Client: A tryptophan sits in this site, just ahead of a run rich in acidic residues. It belongs to a DNA-entry nuclease from Bacillales, possibly one domain of it, and the binder is an antibody Fv.

Target: MSLIDGSVKYDDQGRMKYHPKYHTRHGKRFTEDELIYLCKFWEIDNIRDLSLGLGKTEMTLASRITNLKKSGKYEVYKAMELSD

Starting design: VH: QVQLQQSDAELVKPGASVKISCKASGYTFTRFVMHWAKQKPEQGLEWIGYILPKVGAAKYNEKFKGKATLTADKSSSTAYMQLNSLTSEDSAVYFCKRGSIEHWGQGTTLTVSS VL: DIQMTQSPASLSVSVGETVTITCRASENIKNRLAWYQQKQGKSPQLLVYAASNLADGVPSRFSGSGSGTQYSLKINSLQSEDFGSYYCQHYLNTPETFGGGTRLEIK

This is the structural model for those sequences.
């Protein structure tokens, strides 16, 4: 059992900054499965929960969603079926 | 299909401890935070905390620090909540839930009686 | 911590009537609001998420609205299966808090 580490730092908007324990997928490209998960749950989960689950920072997720919406791909991924 | 199956109802004496389980299926257990909530008839629903199964890290509502301990076993896709030093105030139905709003387990009724 | 104030605490209404339940948040929750229905002895069932989106399988007679600090759940043409308890919940941050509930009873 462990608690969220006291060494975790937050930016001016209260988002968790990068931490290797929590953001294990940091710097790696989103897989299609990860994009489907992100888009399907963007409105269902809070961003912290999504960030912890995907292993990417909250800033990375927000930026990716913005870009997906601008390109029209957000609704496409949101409609796809998740694979196991 | 996403399913959260919780352990059976418990009847326990004051001062004891109990460990409630929540077995997940139908999704990637390590991809989601698992939340827990308490419901008393007269006081409604309270958020207890969450566990991140991927790394075993938990966050607690201040009201439940010292009372509740959240853990997860990745190999069995099961989350656990231990409640310590039980009193009649701990009598309630306890739910696990995947993420913030969906999906909920069926609930586990805890009765603390002398 | 964000507090959710839900009203009314109970309602007694007839089948076919229209019901509105409200929740007020102590601060802006940016539409991160869910509505649940709960039958006696059962777990909460999601009705609405993100303030206005119906969950899968929820009849269209349910609708959610609102923004900022003020949110509502409306049930049109109430059916016998709609009686039970209703809760709102914010999910902007932790702790994720719930409204006090509304018990909807048959008149």
């Amino acid at each position: 059992m462990s608690l969220i580490d006291g060494s975790v730092k937050y930016d001016d908007q209260g988002r968790m900054k990068y931490h290797p324990k929590y953001h294990t997928r940091h710097g790696k490209r989103f897989t299609e499965d990860e994009l489907i998960y992100l888009c399907k749950f963007w409105e269902i989960d809070n961003i912290r929960d999504l960030s912890l689950g995907l292993g990417k920072t909250e800033m990375t997720l927000a930026s990716r969603i913005t870009n997906l919406k601008k390109s029209g791909k957000y609704e496409v991924y949101k409609a796809m079926e998740l694979s196991d | 299909q996403v399913q959260l199956q919780q352990s059976d109802a418990e009847l326990v004496k004051p001062g004891a401890s109990v460990k409630i389980s929540c077995k997940a299926s139908g999704y990637t257990f390590t991809r989601f935070v698992m939340h827990w909530a308490k419901q008393k008839p007269e006081q409604g629903l309270e958020w207890i905390g969450y566990i991140l199964p991927k790394v075993g890290a938990a966050k607690y509502n201040e009201k439940f620090k010292g009372k509740a301990t959240l853990t997860a076993d990745k190999s069995s896709s099961t989350a656990y909540m231990q409640l310590n030093s039980l009193t009649s105030e701990d009598s309630a139905v306890y739910f696990c839930k995947r993420g913030s709003i969906e999906h909920w387990g069926q609930g586990t009724t805890l009765t603390v009686s002398s | 911590d964000i507090q959710m104030t839900q009203s009314p605490a109970s309602l007694s209404v007839s089948v076919g009537e229209t019901v509105t339940i409200t929740c007020r948040a102590s601060e802006n929750i940016k539409n991160r609001l869910a509505w649940y229905q709960q039958k006696q002895g059962k777990s909460p069932q999601l009705l609405v998420y993100a303030a206005s989106n119906l969950a899968d399988g929820v009849p269209s007679r349910f609708s959610g609205s609102g923004s900022g600090t003020q949110y509502s759940l409306k049930i049109n043409s109430l059916q016998s299966e709609d009686f039970g308890s209703y809760y709102c919940q914010h999910y902007l941050n932790t702790p994720e808090t719930f409204g006090g509930g509304t018990r909807l009873e048959i008149k």

Consultant: That is target W42, with numbering sequential along each chain. Binder residues are marked heavy or light. All structures and binding effects here are inferred by computation, not observed.

Client: Heavy K59 lies near target R48, a like charge. What does heavy K59M do?

Consultant: It is predicted to be neutral and is not kept. Methionine only grazes target Y10 and R48, so the repulsion probably costs little.

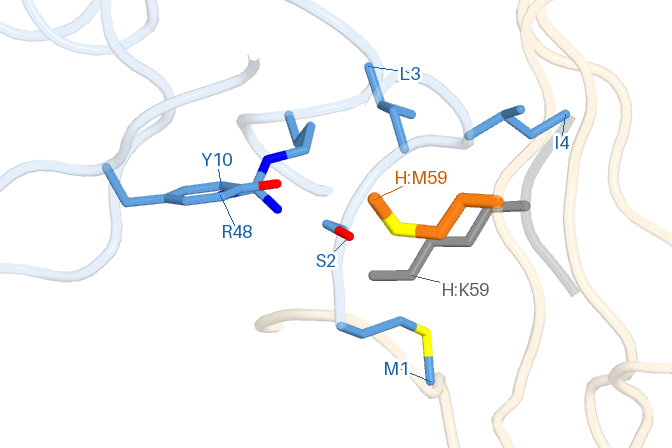
Heavy K59M near target Y10 and R48, with the old side chain gray, the new one orange and target residues blue. Dashes in these pictures mark polar contacts in a single prediction; the text follows the consensus of the predictions, so the two can differ.

Client: Light R32 hydrogen-bonds to the backbone of target W42. What about light R32F?

Consultant: The mutation is computed to be unfavorable and is dropped. The variant has no reliable pose, though a wholly nonpolar side chain may suit this polar patch poorly.

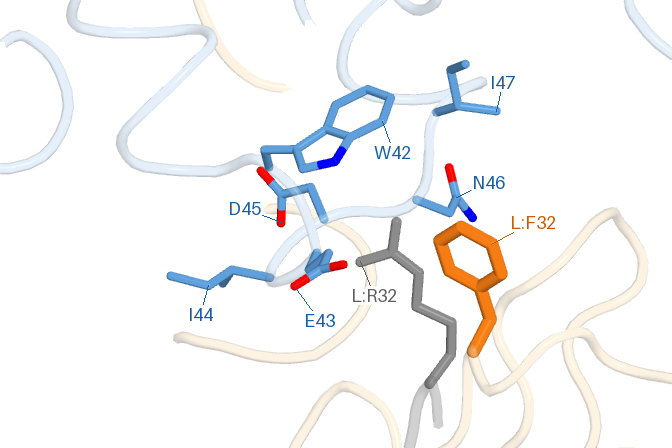
Light R32F beside target W42 through I47.

Client: Heavy G56 brushes target M1 and S2. And heavy G56N?

Consultant: Predicted to stabilize the complex, it becomes the working design. Asparagine only skims target M1, so contacts do not explain the gain. Replacing glycine may steady the loop.

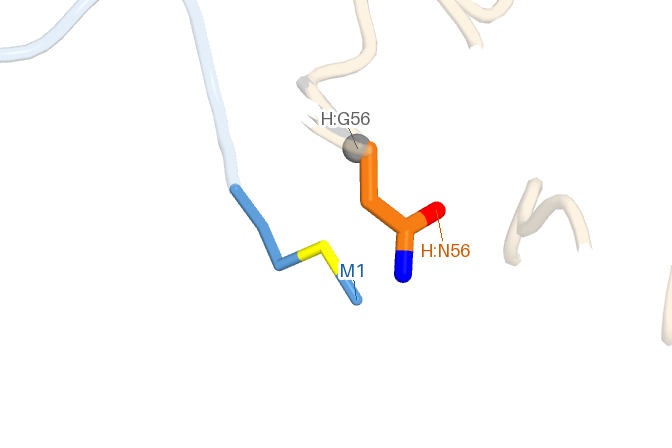
Heavy G56N near target M1.

Client: Light Y91 hydrogen-bonds to the target E43 backbone and packs against target I44 and D45. How does light Y91H fare?

Consultant: It is predicted to be very damaging, so tyrosine stays. Histidine keeps only the target I44 contact, and heavy S100 loses its bond to target N46. The shorter side chain probably cannot reach the same backbone partner.

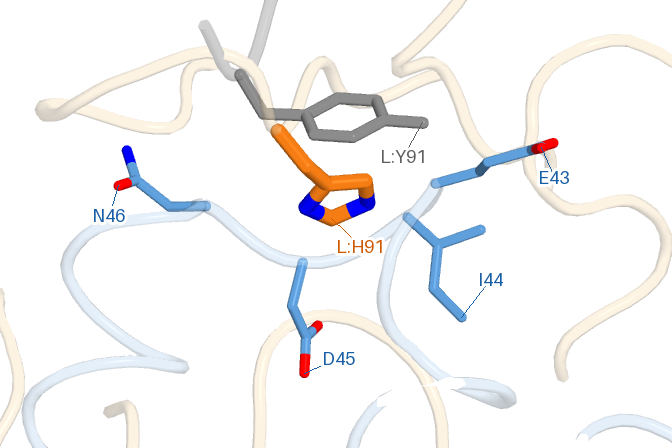
Light Y91H beside target E43 through N46.

Client: What about light Y91L at that position, together with heavy Y27R, where the tyrosine has no steady contact?

Consultant: The pair is computed to be unfavorable and is discarded. The arginine rests on target D84, while the leucine hardly reaches target N46. The pose shifts, and heavy F32 leaves target Y37 and F41. Losing those aromatic contacts may matter, but neither mutation can be blamed alone.

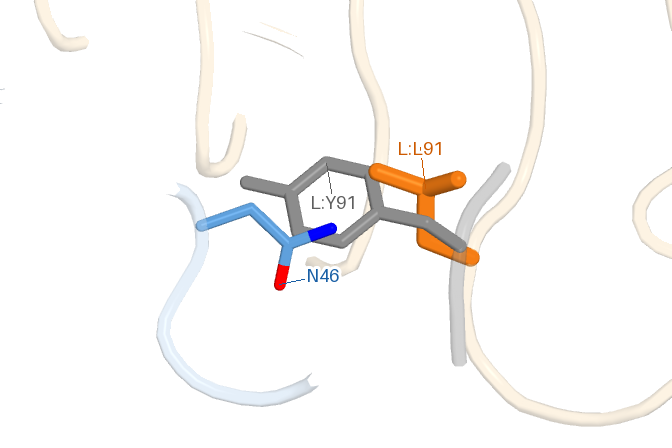
Light Y91L near target N46, with the old binder laid onto the new pose.

Client: Heavy L52 packs against the target's own L52. What happens with heavy L52F?

Consultant: This is predicted to be advantageous and joins the working design. The ring covers target L52 and G53, and heavy K54 trades its bond to the target G53 backbone for one to target T24. That local rearrangement may be the benefit.

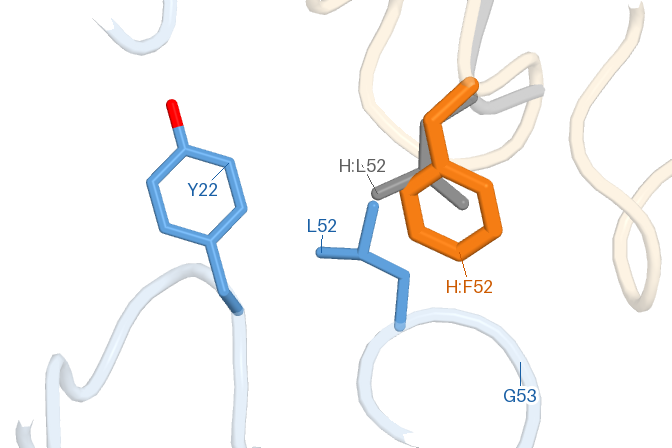
Heavy L52F among target Y22, L52 and G53.

Client: Light T94 has no steady contact. Does light T94I change anything?

Consultant: The prediction is essentially unchanged, so threonine remains. Isoleucine just brushes target N46 and R48. Packing gained elsewhere may offset a lost bond from light R32 to the target D45 backbone.

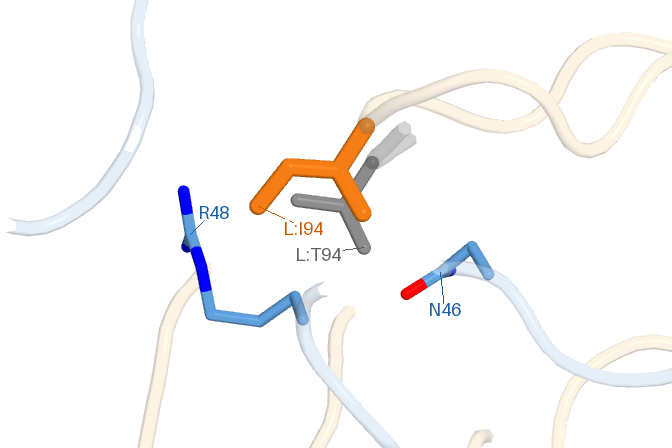
Light T94I near target N46 and R48.

Client: Heavy G99 lightly touches target D45 and D49. What about heavy G99S?

Consultant: Serine is predicted to destabilize the complex and is left out. It hydrogen-bonds to target D45, but heavy S100 loses its backbone bond to that residue. The new bond seems to displace a more useful one.

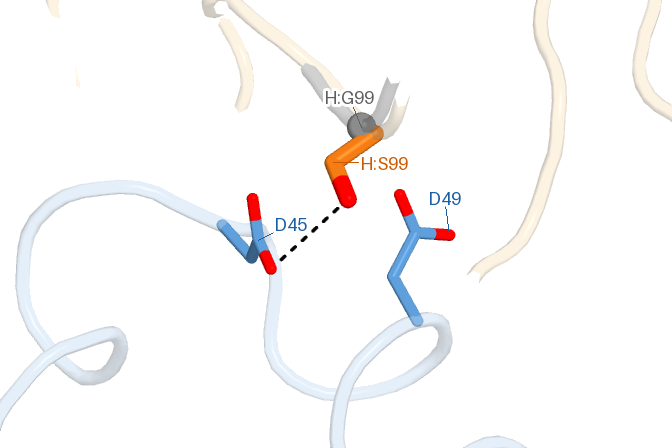
Heavy G99S beside target D45 and D49.

Client: Heavy N56 has no steady contact in the working design. And heavy N56R?

Consultant: It is predicted to be tolerated without gain, so asparagine stays. A backbone-to-backbone bond forms with target S2, while heavy K54 loses target T24, perhaps an even exchange.

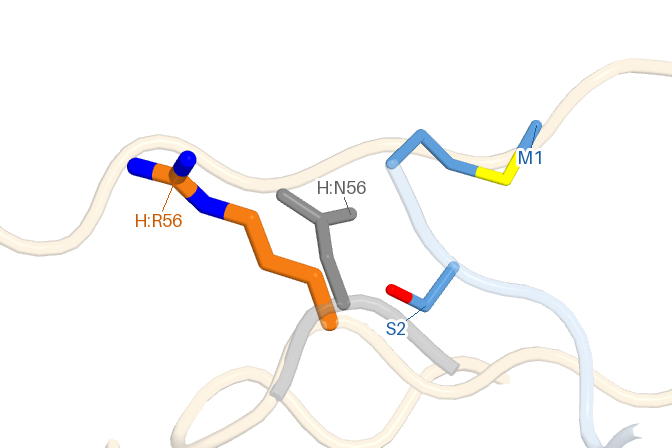
Heavy N56R near target M1 and S2.

Client: Light R32 now bonds to the backbones of target W42 and D45. What does light R32Y do?

Consultant: The effect is computed to be neutral, and arginine is retained. Tyrosine packs against target E43 and N46, so arginine's bonds appear replaceable. Its hydroxyl may make it fit these polar surroundings better than phenylalanine does.

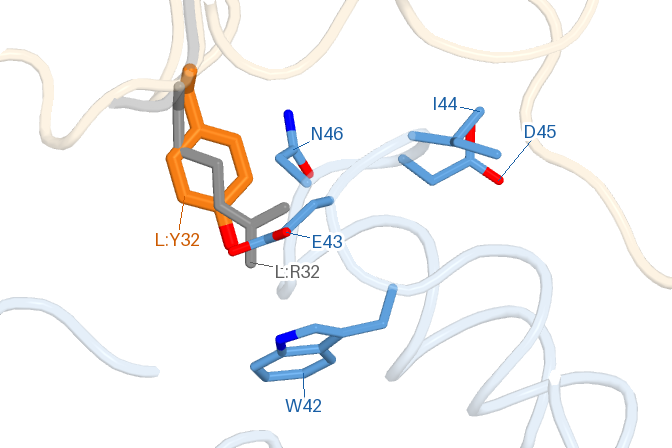
Light R32Y beside target W42 through N46.

Client: Heavy Y50 lies against target L3 and L52. How about heavy Y50T?

Consultant: That is computed to be highly unfavorable and is rejected. Threonine makes no steady contact, and heavy V33 also loses target L52. A small side chain probably leaves this hydrophobic patch uncovered.

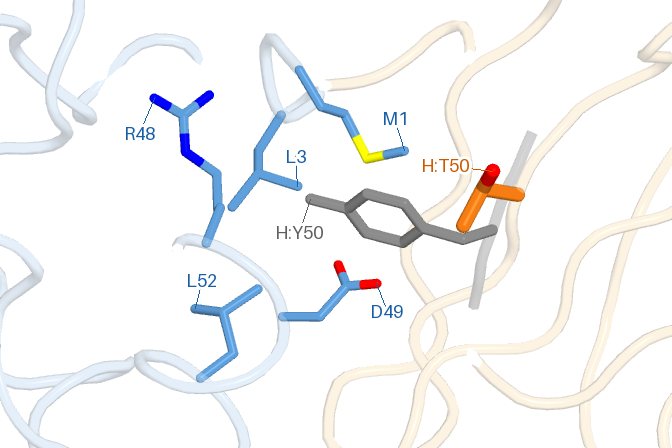
Heavy Y50T among target L3, R48, D49 and L52.

Client: Heavy R98 only grazes target F41. What about heavy R98Y?

Consultant: It is predicted to destabilize the complex severely, so arginine stays. Tyrosine finds no steady partner, heavy R31 loses its salt bridge to target D33 and its backbone bond to target Y37, and heavy F32 leaves target F41. The arginine may support the neighboring loop.

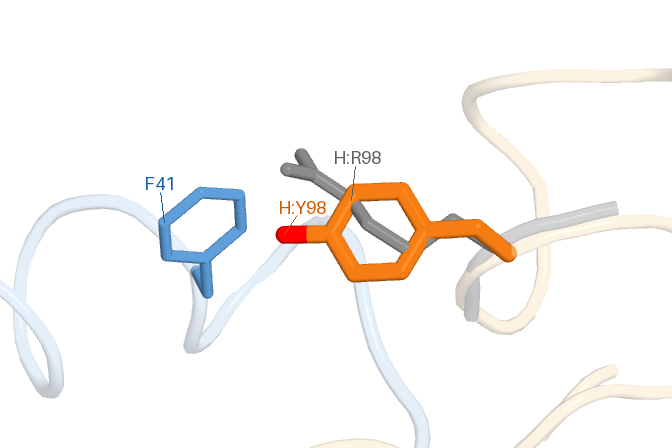
Heavy R98Y near target F41.

Client: Heavy F32 packs against target Y37 and F41. And heavy F32L?

Consultant: The variant is predicted to be very damaging and is set aside. Leucine retains only target Y37, heavy R31 loses the same two bonds, and heavy V33 slips off target L52. The broad ring probably helps seat this loop against the helix.

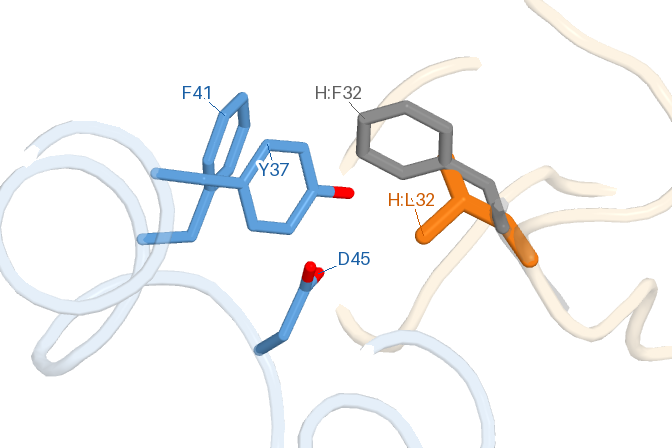
Heavy F32L near target Y37, F41 and D45.

Client: Back at heavy G99, with its faint contact to target D45 and D49, what does heavy G99P do?

Consultant: Proline is computed to be favorable and enters the working design. It packs against target D49, while heavy S100 gains a hydrogen bond to target Y37 and packing against Y37 and F41. Proline may fix a useful loop shape without competing for target D45. Heavy R31 loses both bonds here too, and heavy F32 leaves target F41, so those losses alone cannot explain the earlier setbacks.

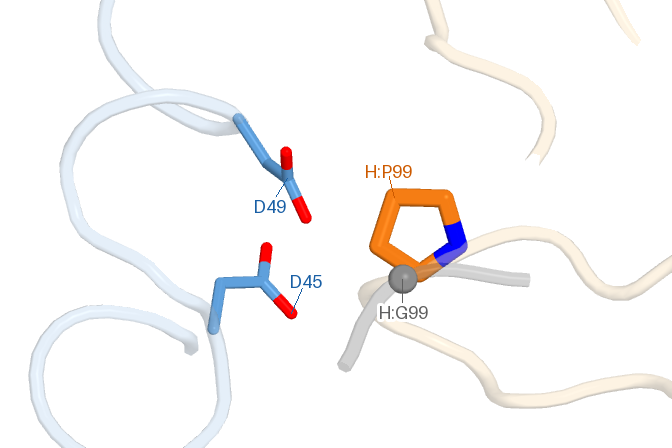
Heavy G99P beside target D45 and D49.

Client: Light Y91 now contacts target I44 through N46 and still bonds to the target E43 backbone. What about light Y91W?

Consultant: A large destabilization is predicted, and tyrosine remains. Tryptophan packs along target E43 through N46 but loses the hydrogen bonding, and light R32 loses both backbone partners. Extra bulk apparently cannot replace a well-placed hydroxyl.

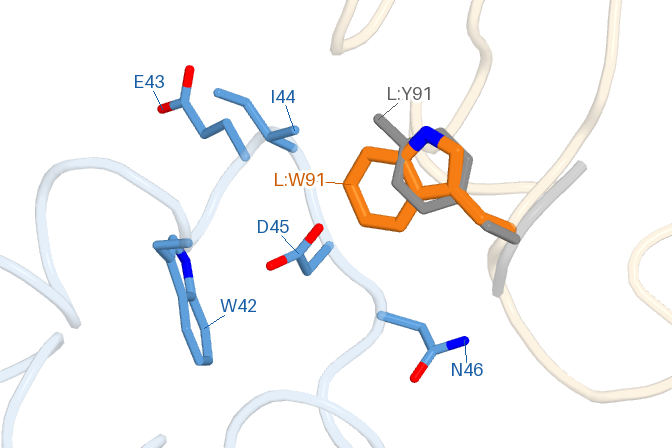
Light Y91W beside target W42 through N46.

Client: Heavy I101 packs against target F41. Light E96 bonds to target N46 but sits near target D49, a like charge. What about heavy I101P with light E96Y?

Consultant: Together they are predicted to be advantageous, and both join the working design. Proline keeps the target F41 contact, while tyrosine both bonds to and packs against target N46. Heavy H35 gains packing on target D49, and heavy Y50 bonds to target R48. Charge relief and loop stiffening are both plausible, but their shares cannot be separated.

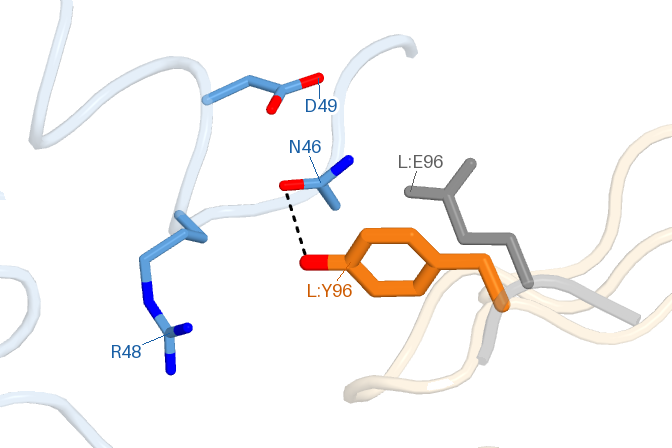
Light E96Y among target N46, R48 and D49.

Client: Heavy F52 now rests on target Y22 and L52. And heavy F52V?

Consultant: Valine is predicted to be tolerated, with no advantage, so phenylalanine stays. Only the target Y22 contact survives. A ring seems unnecessary here, and the contacts do not explain why leucine does less well.

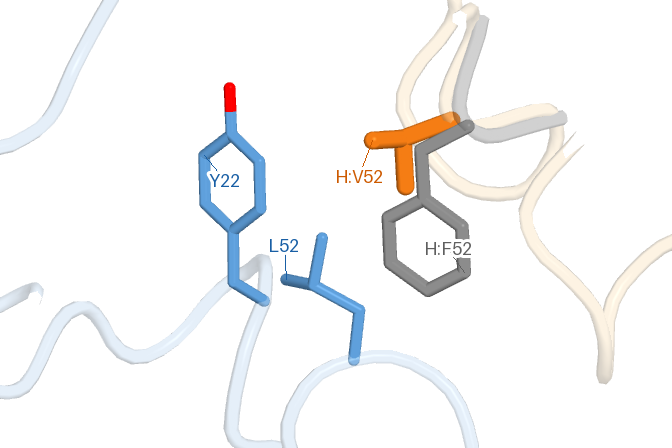
Heavy F52V beside target Y22 and L52.

Client: Heavy N56 now packs against target S2 and shares a backbone bond with target L3. What does heavy N56D do?

Consultant: It is computed to make little difference and is not adopted. Aspartate merely brushes target S2. Since arginine is also tolerated, leaving glycine behind may matter more than the side chain chosen.

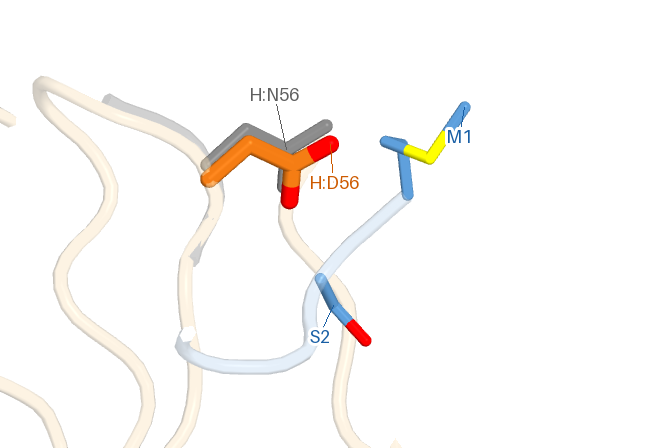
Heavy N56D near target M1 and S2.

Client: Which design is best overall?

Consultant: The working design, with heavy L52F, G56N, G99P and I101P plus light E96Y. It is predicted to be far more favorable than the start, with a confidently modelled interface.

Final design: VH: QVQLQQSDAELVKPGASVKISCKASGYTFTRFVMHWAKQKPEQGLEWIGYIFPKVNAAKYNEKFKGKATLTADKSSSTAYMQLNSLTSEDSAVYFCKRPSPEHWGQGTTLTVSS VL: DIQMTQSPASLSVSVGETVTITCRASENIKNRLAWYQQKQGKSPQLLVYAASNLADGVPSRFSGSGSGTQYSLKINSLQSEDFGSYYCQHYLNTPYTFGGGTRLEIK

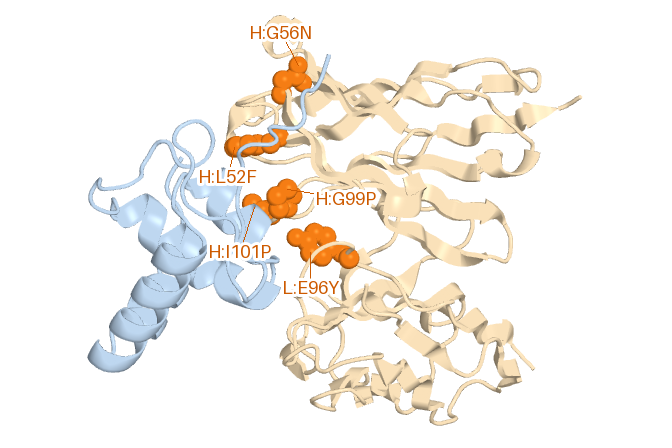
The final complex, with the target pale blue, the binder pale orange and the side chains that differ from the start as orange spheres.

Client: What does this target want from a binder?

Consultant: The predictions favor aromatic side chains at three places: tyrosine at light 91 bonding to the target E43 backbone, tyrosine at heavy 50 over target R48 and L52, and phenylalanine at heavy 32 against target Y37. They also favor arginine at heavy 98, despite its scant direct contact.

Around target D45, N46 and D49, they favor uncharged partners: heavy H35 and S100 for hydrogen bonds, proline at heavy 99 and, as a pair, proline at heavy 101 with tyrosine at light 96. Light 32 accepts arginine or tyrosine, heavy 52 phenylalanine or valine, and heavy 56 several polar residues.

They argue against replacing light Y91 or heavy R98, shrinking heavy Y50 or F32, and placing phenylalanine at light 32 or serine at heavy 99, where a new hydrogen bond comes at the expense of a neighbor's.